# Editing an antibody Fv against a dihydrodipicolinate synthase family protein

The target, a dihydrodipicolinate synthase family protein: MSAVRAGISGIMLPTVFPSLDHALPVLWDHVRRRPVRAAHRDFIRLCIGPGGGDGVAECLSRGGRWSVTLYIGDMTDWTAHPITITTRHAP

The starting Fv, numbered sequentially along each chain: VH: QVQLQQSGPRLVRPSQTLSLTCAISGDSVSADQILWSWIRQSPSRGLEWLGRTHYNSVLLNDYAVSVKSRITVNPDTSRNQFTLQLNSVTPEDTALYYCARLPPFPPPGEKDYWGQGTLVTVSS VL: QSALTQPASVSGSPGQSITISCTGTSSGLKNLLAVSWYQQHPDKAPKVLLYDTSERASGVSSRFSGSKSGNTASLTISGLQAEDQADYHCSSLASPYRYVFGGGTKLTVL

This is the structural model for those sequences.
Amino acid sequence: MSAVRAGISGIMLPTVFPSLDHALPVLWDHVRRRPVRAAHRDFIRLCIGPGGGDGVAECLSRGGRWSVTLYIGDMTDWTAHPITITTRHAP
Amino acid sequence: QVQLQQSGPRLVRPSQTLSLTCAISGDSVSADQILWSWIRQSPSRGLEWLGRTHYNSVLLNDYAVSVKSRITVNPDTSRNQFTLQLNSVTPEDTALYYCARLPPFPPPGEKDYWGQGTLVTVSS
Amino acid sequence: QSALTQPASVSGSPGQSITISCTGTSSGLKNLLAVSWYQQHPDKAPKVLLYDTSERASGVSSRFSGSKSGNTASLTISGLQAEDQADYHCSSLASPYRYVFGGGTKLTVL
Repeated sequence: MSAVRAGISGIMLPTVFPSLDHALPVLWDHVRRRPVRAAHRDFIRLCIGPGGGDGVAECLSRGGRWSVTLYIGDMTDWTAHPITITTRHAP
Repeated sequence: QVQLQQSGPRLVRPSQTLSLTCAISGDSVSADQILWSWIRQSPSRGLEWLGRTHYNSVLLNDYAVSVKSRITVNPDTSRNQFTLQLNSVTPEDTALYYCARLPPFPPPGEKDYWGQGTLVTVSS
Repeated sequence: QSALTQPASVSGSPGQSITISCTGTSSGLKNLLAVSWYQQHPDKAPKVLLYDTSERASGVSSRFSGSKSGNTASLTISGLQAEDQADYHCSSLASPYRYVFGGGTKLTVL
């Protein structure tokens, strides 16, 4: 398993983890407590929450940089926070 | 404004490949994390999501289990469109086919966009 | 079998309220996530009514409302009108980027 660099813009500074399995619980912990719309929380949970991560791993295995934007707030007042995961070797 | 325009044949013979094209205006098929999907509708099965293509720095595709062995969905960035290819069709594949931009996690005020639909008949 | 179960049809008279259910099945979604609802008139593409179980899409009347309790989502149409006669579909996520639809419900007004 390769080390990964993961962060959430404005929430969690980019951090290197020994593997994706170590990174995902930390990322999810930052997300699950935020006031996000239910459909968006469901989507993020499927991607990086408990039982997730397969799509991230596939993206990284192809040399990609996995990203999704976290929208915090409600319908009228929200902010955008990209979640980004790369292998340690990628920029 | 995003618009999706479908094209392709309306009659396909059994065992052949069904091919449909969805041309996009007002957005880019290669836009990061936008889901470009194919959905079909028949009286017996209702709406059935078939698959999608999208980018997350690299191309990532996924397909419904029921058609996974026969389906391909590909973007064409030079023409700003995406295609459906469904191999080895049978009369069971007769349906109204839609392309769509379905947001899994819309920002507030976002909406889905659908093509006009193409009724494809699979018959000898 | 659809991963989401809807009644095949419902009916109501103008002015009444009706509710359409959407339930995750044991062969599909055990824990139903947030649901989208679509309205489809004859010969037209589906049009989203609600995202996120209860959030109305832009331009959708407040007569349409949604809720979820346990593994069942509900679409409620109050003050039923003739133009509400249409097919209604629910959808949810089965996995990241993968949607499933219910079998659809035909609403008859009269």

All structures and binding outcomes reported here were computed, not measured.

## 1. Light-chain L33I

After light-chain L33I, the binder was predicted to bind more tightly, and this variant became the working design. Ile33 lay against target Asp42 and Leu46, as leucine had. Its different branching may have fitted this helical surface better, but the unchanged contacts did not explain the gain.

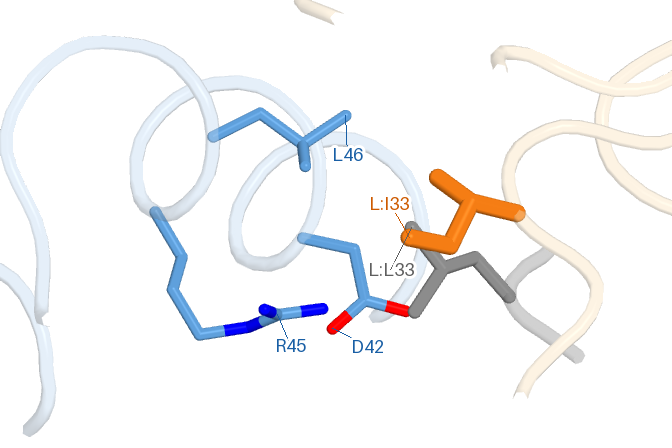
Light-chain L33I beside target Asp42, Arg45 and Leu46, with the old side chain gray, the new one orange and target residues blue. Dashes in these pictures mark polar contacts in a single prediction; the discussion ignores those that don't recur across predictions.

## 2. Heavy-chain L60K

In the heavy-chain L60K variant, the modelled interaction was greatly weakened, and the edit was dropped. Leu60 had rested on target Glu58, Cys59 and Arg62, whereas the variant could not be placed reliably. Lysine probably brought an unfavorable positive charge near Arg62, despite the neighboring glutamate.

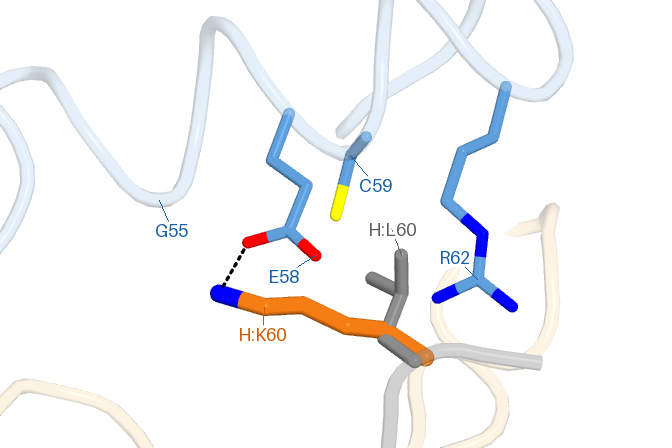
Heavy-chain L60K near target Glu58, Cys59 and Arg62.

## 3. Heavy-chain L60H, F105S and G109T with light-chain I33V

Carrying these four edits, the binder was predicted to be weaker than the working design, and none was kept. Heavy-chain His60 hydrogen-bonded to target Arg62 but lost Glu58. Heavy-chain Ser105 kept target Phe43, lost Ala39 and exchanged packing on His40 for a hydrogen bond. Heavy-chain Thr109, like glycine, made no stable contact, while light-chain Val33 added target Phe43. The new hydrogen bonds may not have repaid the lost packing, but no edit could be singled out.

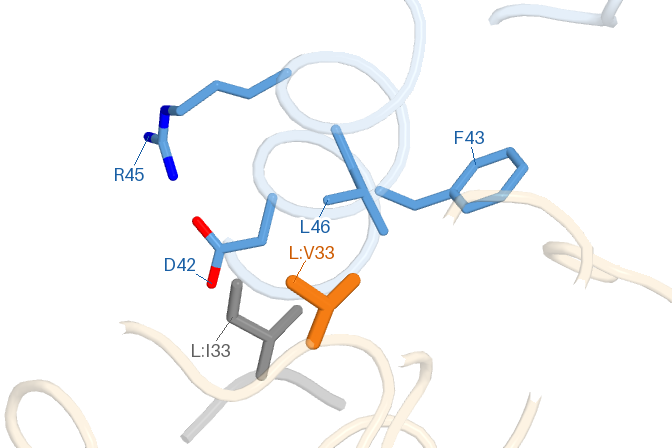
Light-chain I33V beside target Asp42, Phe43, Arg45 and Leu46.

## 4. Light-chain Y97F

After light-chain Y97F, the binder was expected to bind much as before, so Tyr97 stayed. Phenylalanine retained the contact with target Phe43 and also reached Cys47, suggesting that the tyrosine hydroxyl contributed little at this nonpolar patch.

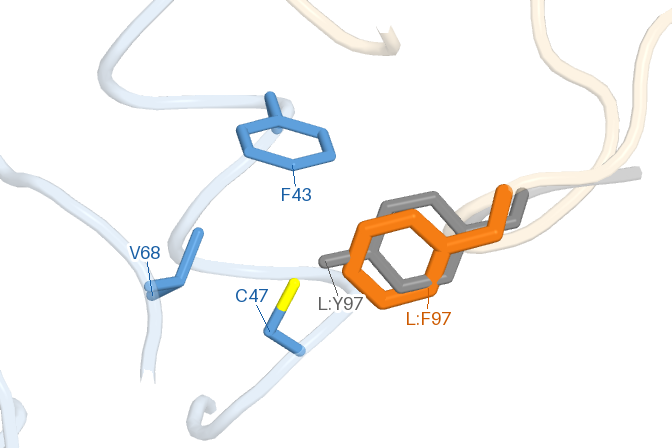
Light-chain Y97F with target Phe43, Cys47 and Val68.

## 5. Heavy-chain N56Q and P108F with light-chain A34L and T53D

In the variant with these four edits, the computed interaction was strengthened, and all were carried forward. Heavy-chain Gln56 preserved the packing on target Trp66 and the hydrogen bond to the Ser67 backbone. Heavy-chain Phe108 met target Tyr71 and Trp78, where proline had met Met75 and Trp78.

Neither light-chain position had touched the target consistently before. Leu34 now reached target Ala39 and Phe43, while Asp53 sat near the similarly charged target Asp42. Added aromatic and aliphatic packing plausibly helped, although the contributions were not separated.

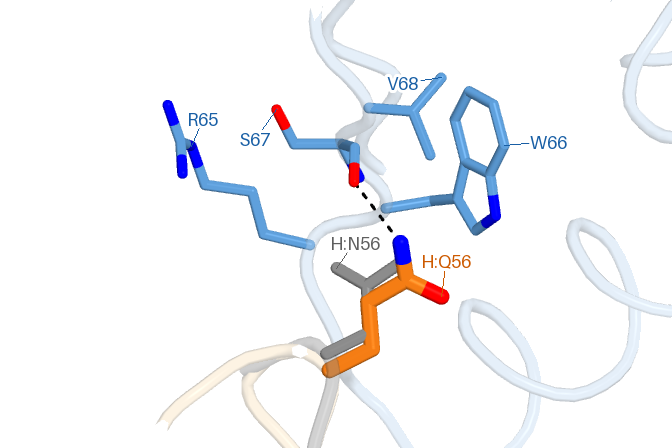
Heavy-chain N56Q alongside target Arg65, Trp66, Ser67 and Val68.

## 6. Heavy-chain L60K with light-chain L93R, S95A and Y97R

With these four edits, the binder was predicted to be far weaker than the working design, and all were discarded. No reliable pose emerged. Previously, light-chain Leu93 and Tyr97 had covered target Phe43, with Leu93 also contacting target Leu46 and light-chain Ser95 grazing it. Arginines probably suited that hydrophobic surface poorly, but heavy-chain L60K had already caused a large loss alone.

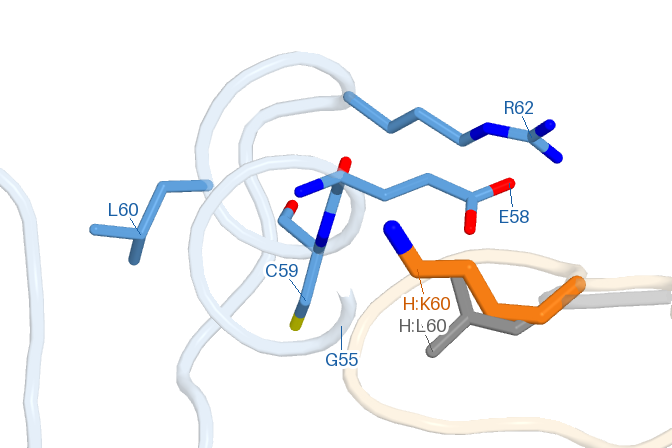
Heavy-chain L60K, laid onto the earlier design's pose, near target Glu58, Cys59 and Arg62.

## 7. Heavy-chain F105P

After heavy-chain F105P, predicted binding was about the same, and the edit was not adopted. Proline leaned on target Phe43 as phenylalanine had, and its loop neighbors gained contacts with target Arg37, Phe43 and Met75. An aromatic ring therefore seemed unnecessary here.

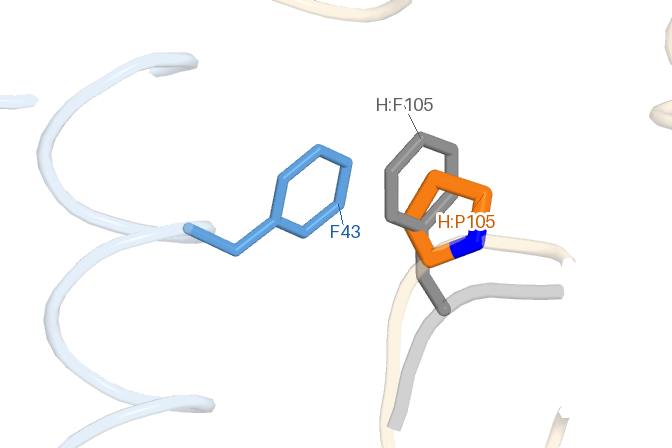
Heavy-chain F105P next to target Phe43.

## 8. Heavy-chain P107Q with light-chain E55S

In the variant combining heavy-chain P107Q and light-chain E55S, the modelled interaction was weakened, and both were dropped. Gln107 kept proline's contact with target Tyr71 and added a hydrogen bond to it. Ser55 gave up glutamate's salt bridge to target Arg37 and only brushed Met75. Either the lost charge pair or the cost of burying a polar amide could have been responsible.

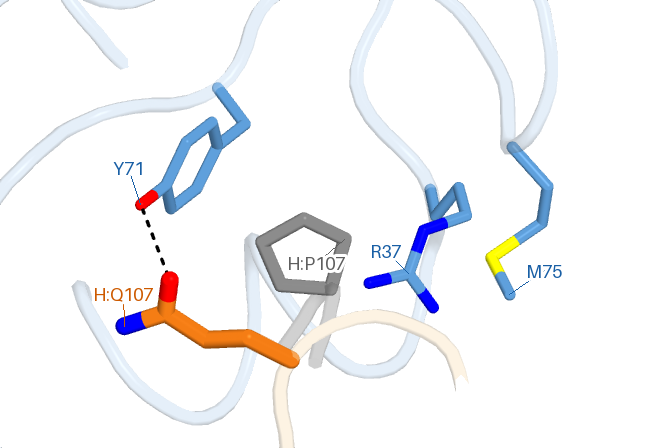
Heavy-chain P107Q with target Arg37, Tyr71 and Met75.

## 9. Heavy-chain L59F

Carrying heavy-chain L59F, the binder was predicted to be comparable to the working design, which kept Leu59. Both residues hydrogen-bonded to target Arg62 through their backbone, which probably made the side chain of little consequence.

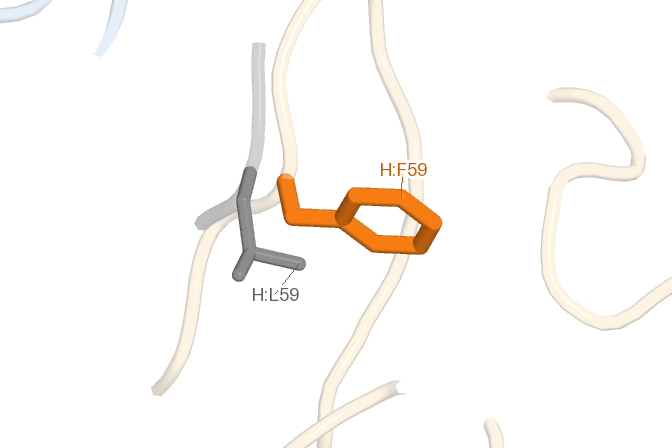
Heavy-chain L59F, with no target residue close enough to be drawn.

## 10. Heavy-chain F105P and P107L

After heavy-chain F105P and P107L, the binder was expected to bind more tightly, and both entered the working design. Pro105 stayed on target Phe43, while Leu107 left Tyr71 and only skimmed Met75. Heavy-chain Pro106 took over the Tyr71 contact. Heavy-chain Phe108 and light-chain Glu55 settled against target Met75, the glutamate losing its salt bridge to Arg37.

Because F105P alone had been neutral, the gain pointed to P107L or the pairing, perhaps acting through a rearranged CDR-H3 loop.

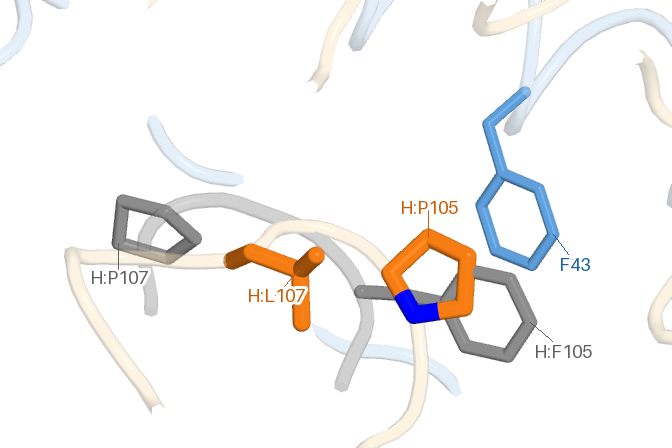
Heavy-chain P107L and F105P with target Phe43, the old binder laid onto the new pose.

## 11. Heavy-chain P106S with light-chain I33V

In the variant with heavy-chain P106S and light-chain I33V, the computed interaction was preserved, and neither edit was retained. Val33 maintained the contacts with target Asp42 and Leu46. Ser106 lost proline's packing on target His40 and Tyr71 and scarcely reached Arg37. The contacts did not explain why this loss was tolerated.

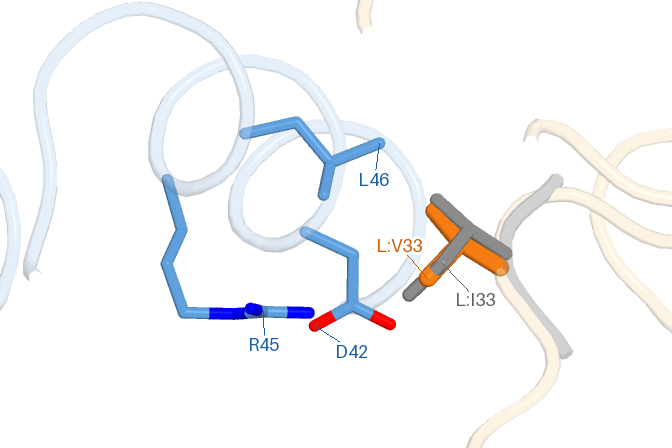
Light-chain I33V near target Asp42, Arg45 and Leu46.

## 12. Light-chain L34V

Carrying light-chain L34V, the binder was predicted to be about as strong as the working design, so Leu34 remained. The shorter valine no longer reached target Ala39 or Asp42 but still met Phe43, suggesting that leucine's extra reach added little.

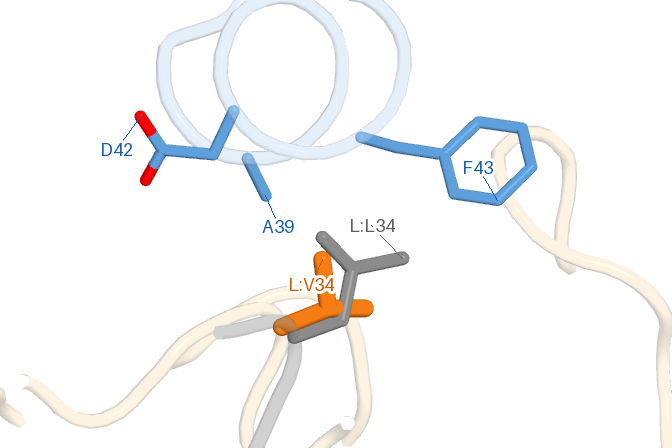
Light-chain L34V beside target Ala39, Asp42 and Phe43.

## 13. Light-chain D53L

After light-chain D53L, the binder was expected to bind far more loosely, and Asp53 was kept. Leucine removed the apparent repulsion with target Asp42 but formed no lasting contact. Light-chain Lys68 also lost its salt bridge to Asp42, and heavy-chain Phe108 left target Tyr71. Asp53 may have held Lys68 in position, making it useful despite the nearby like charge.

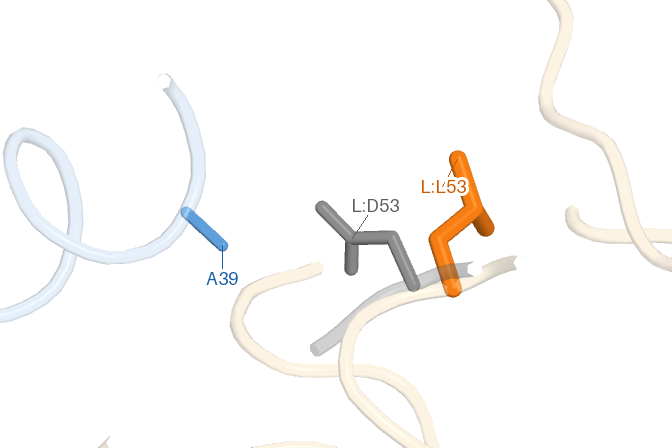
Light-chain D53L near target Ala39.

## 14. Heavy-chain Q56Y with light-chain D53Q, E55I and L93F

In the variant bearing these four edits, the modelled interaction was greatly weakened, and none was carried forward. The pose shifted. Heavy-chain Tyr56 lay on target Val68, without glutamine's hydrogen bonds to Trp66 and the Ser67 backbone. In the light chain, Gln53 made no stable contact, Ile55 left target Met75 and grazed Arg37, and Phe93 kept target Phe43 but lost Leu46. The missing hydrogen bonds and the replacement of Asp53 were plausible causes, though neither was isolated here.

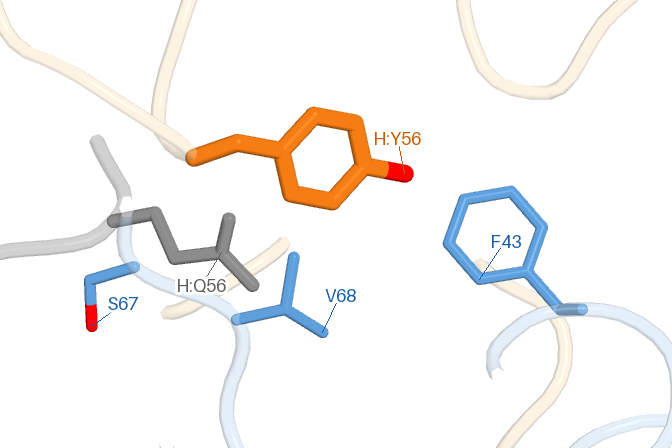
Heavy-chain Q56Y with target Phe43, Ser67 and Val68, the old binder laid onto the new pose.

## 15. Light-chain P96N

Carrying light-chain P96N, the binder was predicted to be much weaker than the working design, and the edit was rejected. Pro96 had nestled against target Leu46 and Cys47, whereas Asn96 met Gly55 in a shifted pose. Heavy-chain Gln56 and Ser57 lost their hydrogen bonds to the target backbone. Proline probably supplied both nonpolar packing and a loop shape that kept the interface aligned.

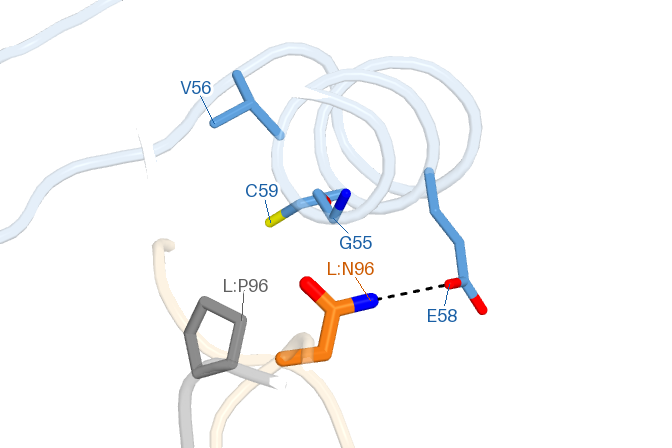
Light-chain P96N with target Gly55, Val56, Glu58 and Cys59, the old binder laid onto the new pose.

## Final design and target preferences

The best design came from trial 10 and was predicted to bind far better than the start. It carried heavy-chain N56Q, F105P, P107L and P108F, and light-chain L33I, A34L and T53D.

Final sequence: VH: QVQLQQSGPRLVRPSQTLSLTCAISGDSVSADQILWSWIRQSPSRGLEWLGRTHYQSVLLNDYAVSVKSRITVNPDTSRNQFTLQLNSVTPEDTALYYCARLPPPPLFGEKDYWGQGTLVTVSS VL: QSALTQPASVSGSPGQSITISCTGTSSGLKNLILVSWYQQHPDKAPKVLLYDDSERASGVSSRFSGSKSGNTASLTISGLQAEDQADYHCSSLASPYRYVFGGGTKLTVL

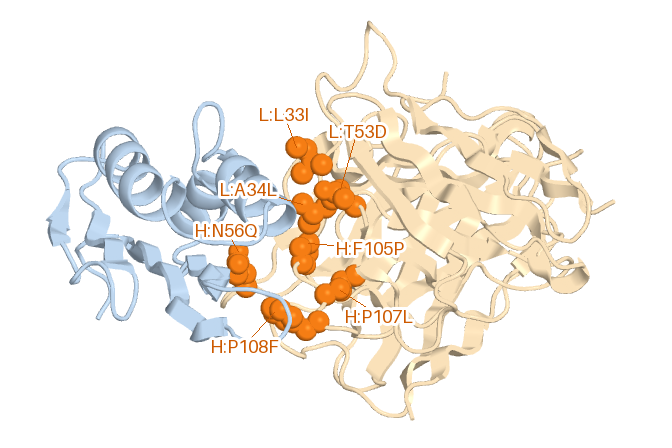
The whole final complex, with the target pale blue, the binder pale orange and side chains that differ from the start as orange spheres.

The predictions favored nonpolar cover around target Phe43 and Leu46, supplied by light-chain Ile33, Leu or Val at 34, Leu93, Pro96 and Tyr or Phe at 97, together with heavy-chain Pro105. Around target Tyr71, Met75 and Trp78, they favored a heavy-chain loop bearing Leu107 and aromatic Phe108. Elsewhere, the preferred design had heavy-chain Leu60 against target Glu58 and Cys59, and an amide at heavy-chain 56 bonding to the target Ser67 backbone. Light-chain Asp52 and Lys68 paired with target Arg37 and Asp42, respectively, with light-chain Asp53 nearby.

The clearest edits to avoid were heavy-chain L60K and light-chain D53L and P96N. Arginines facing the hydrophobic helix and tyrosine at heavy-chain 56 were also disfavored, though only in combination with other edits.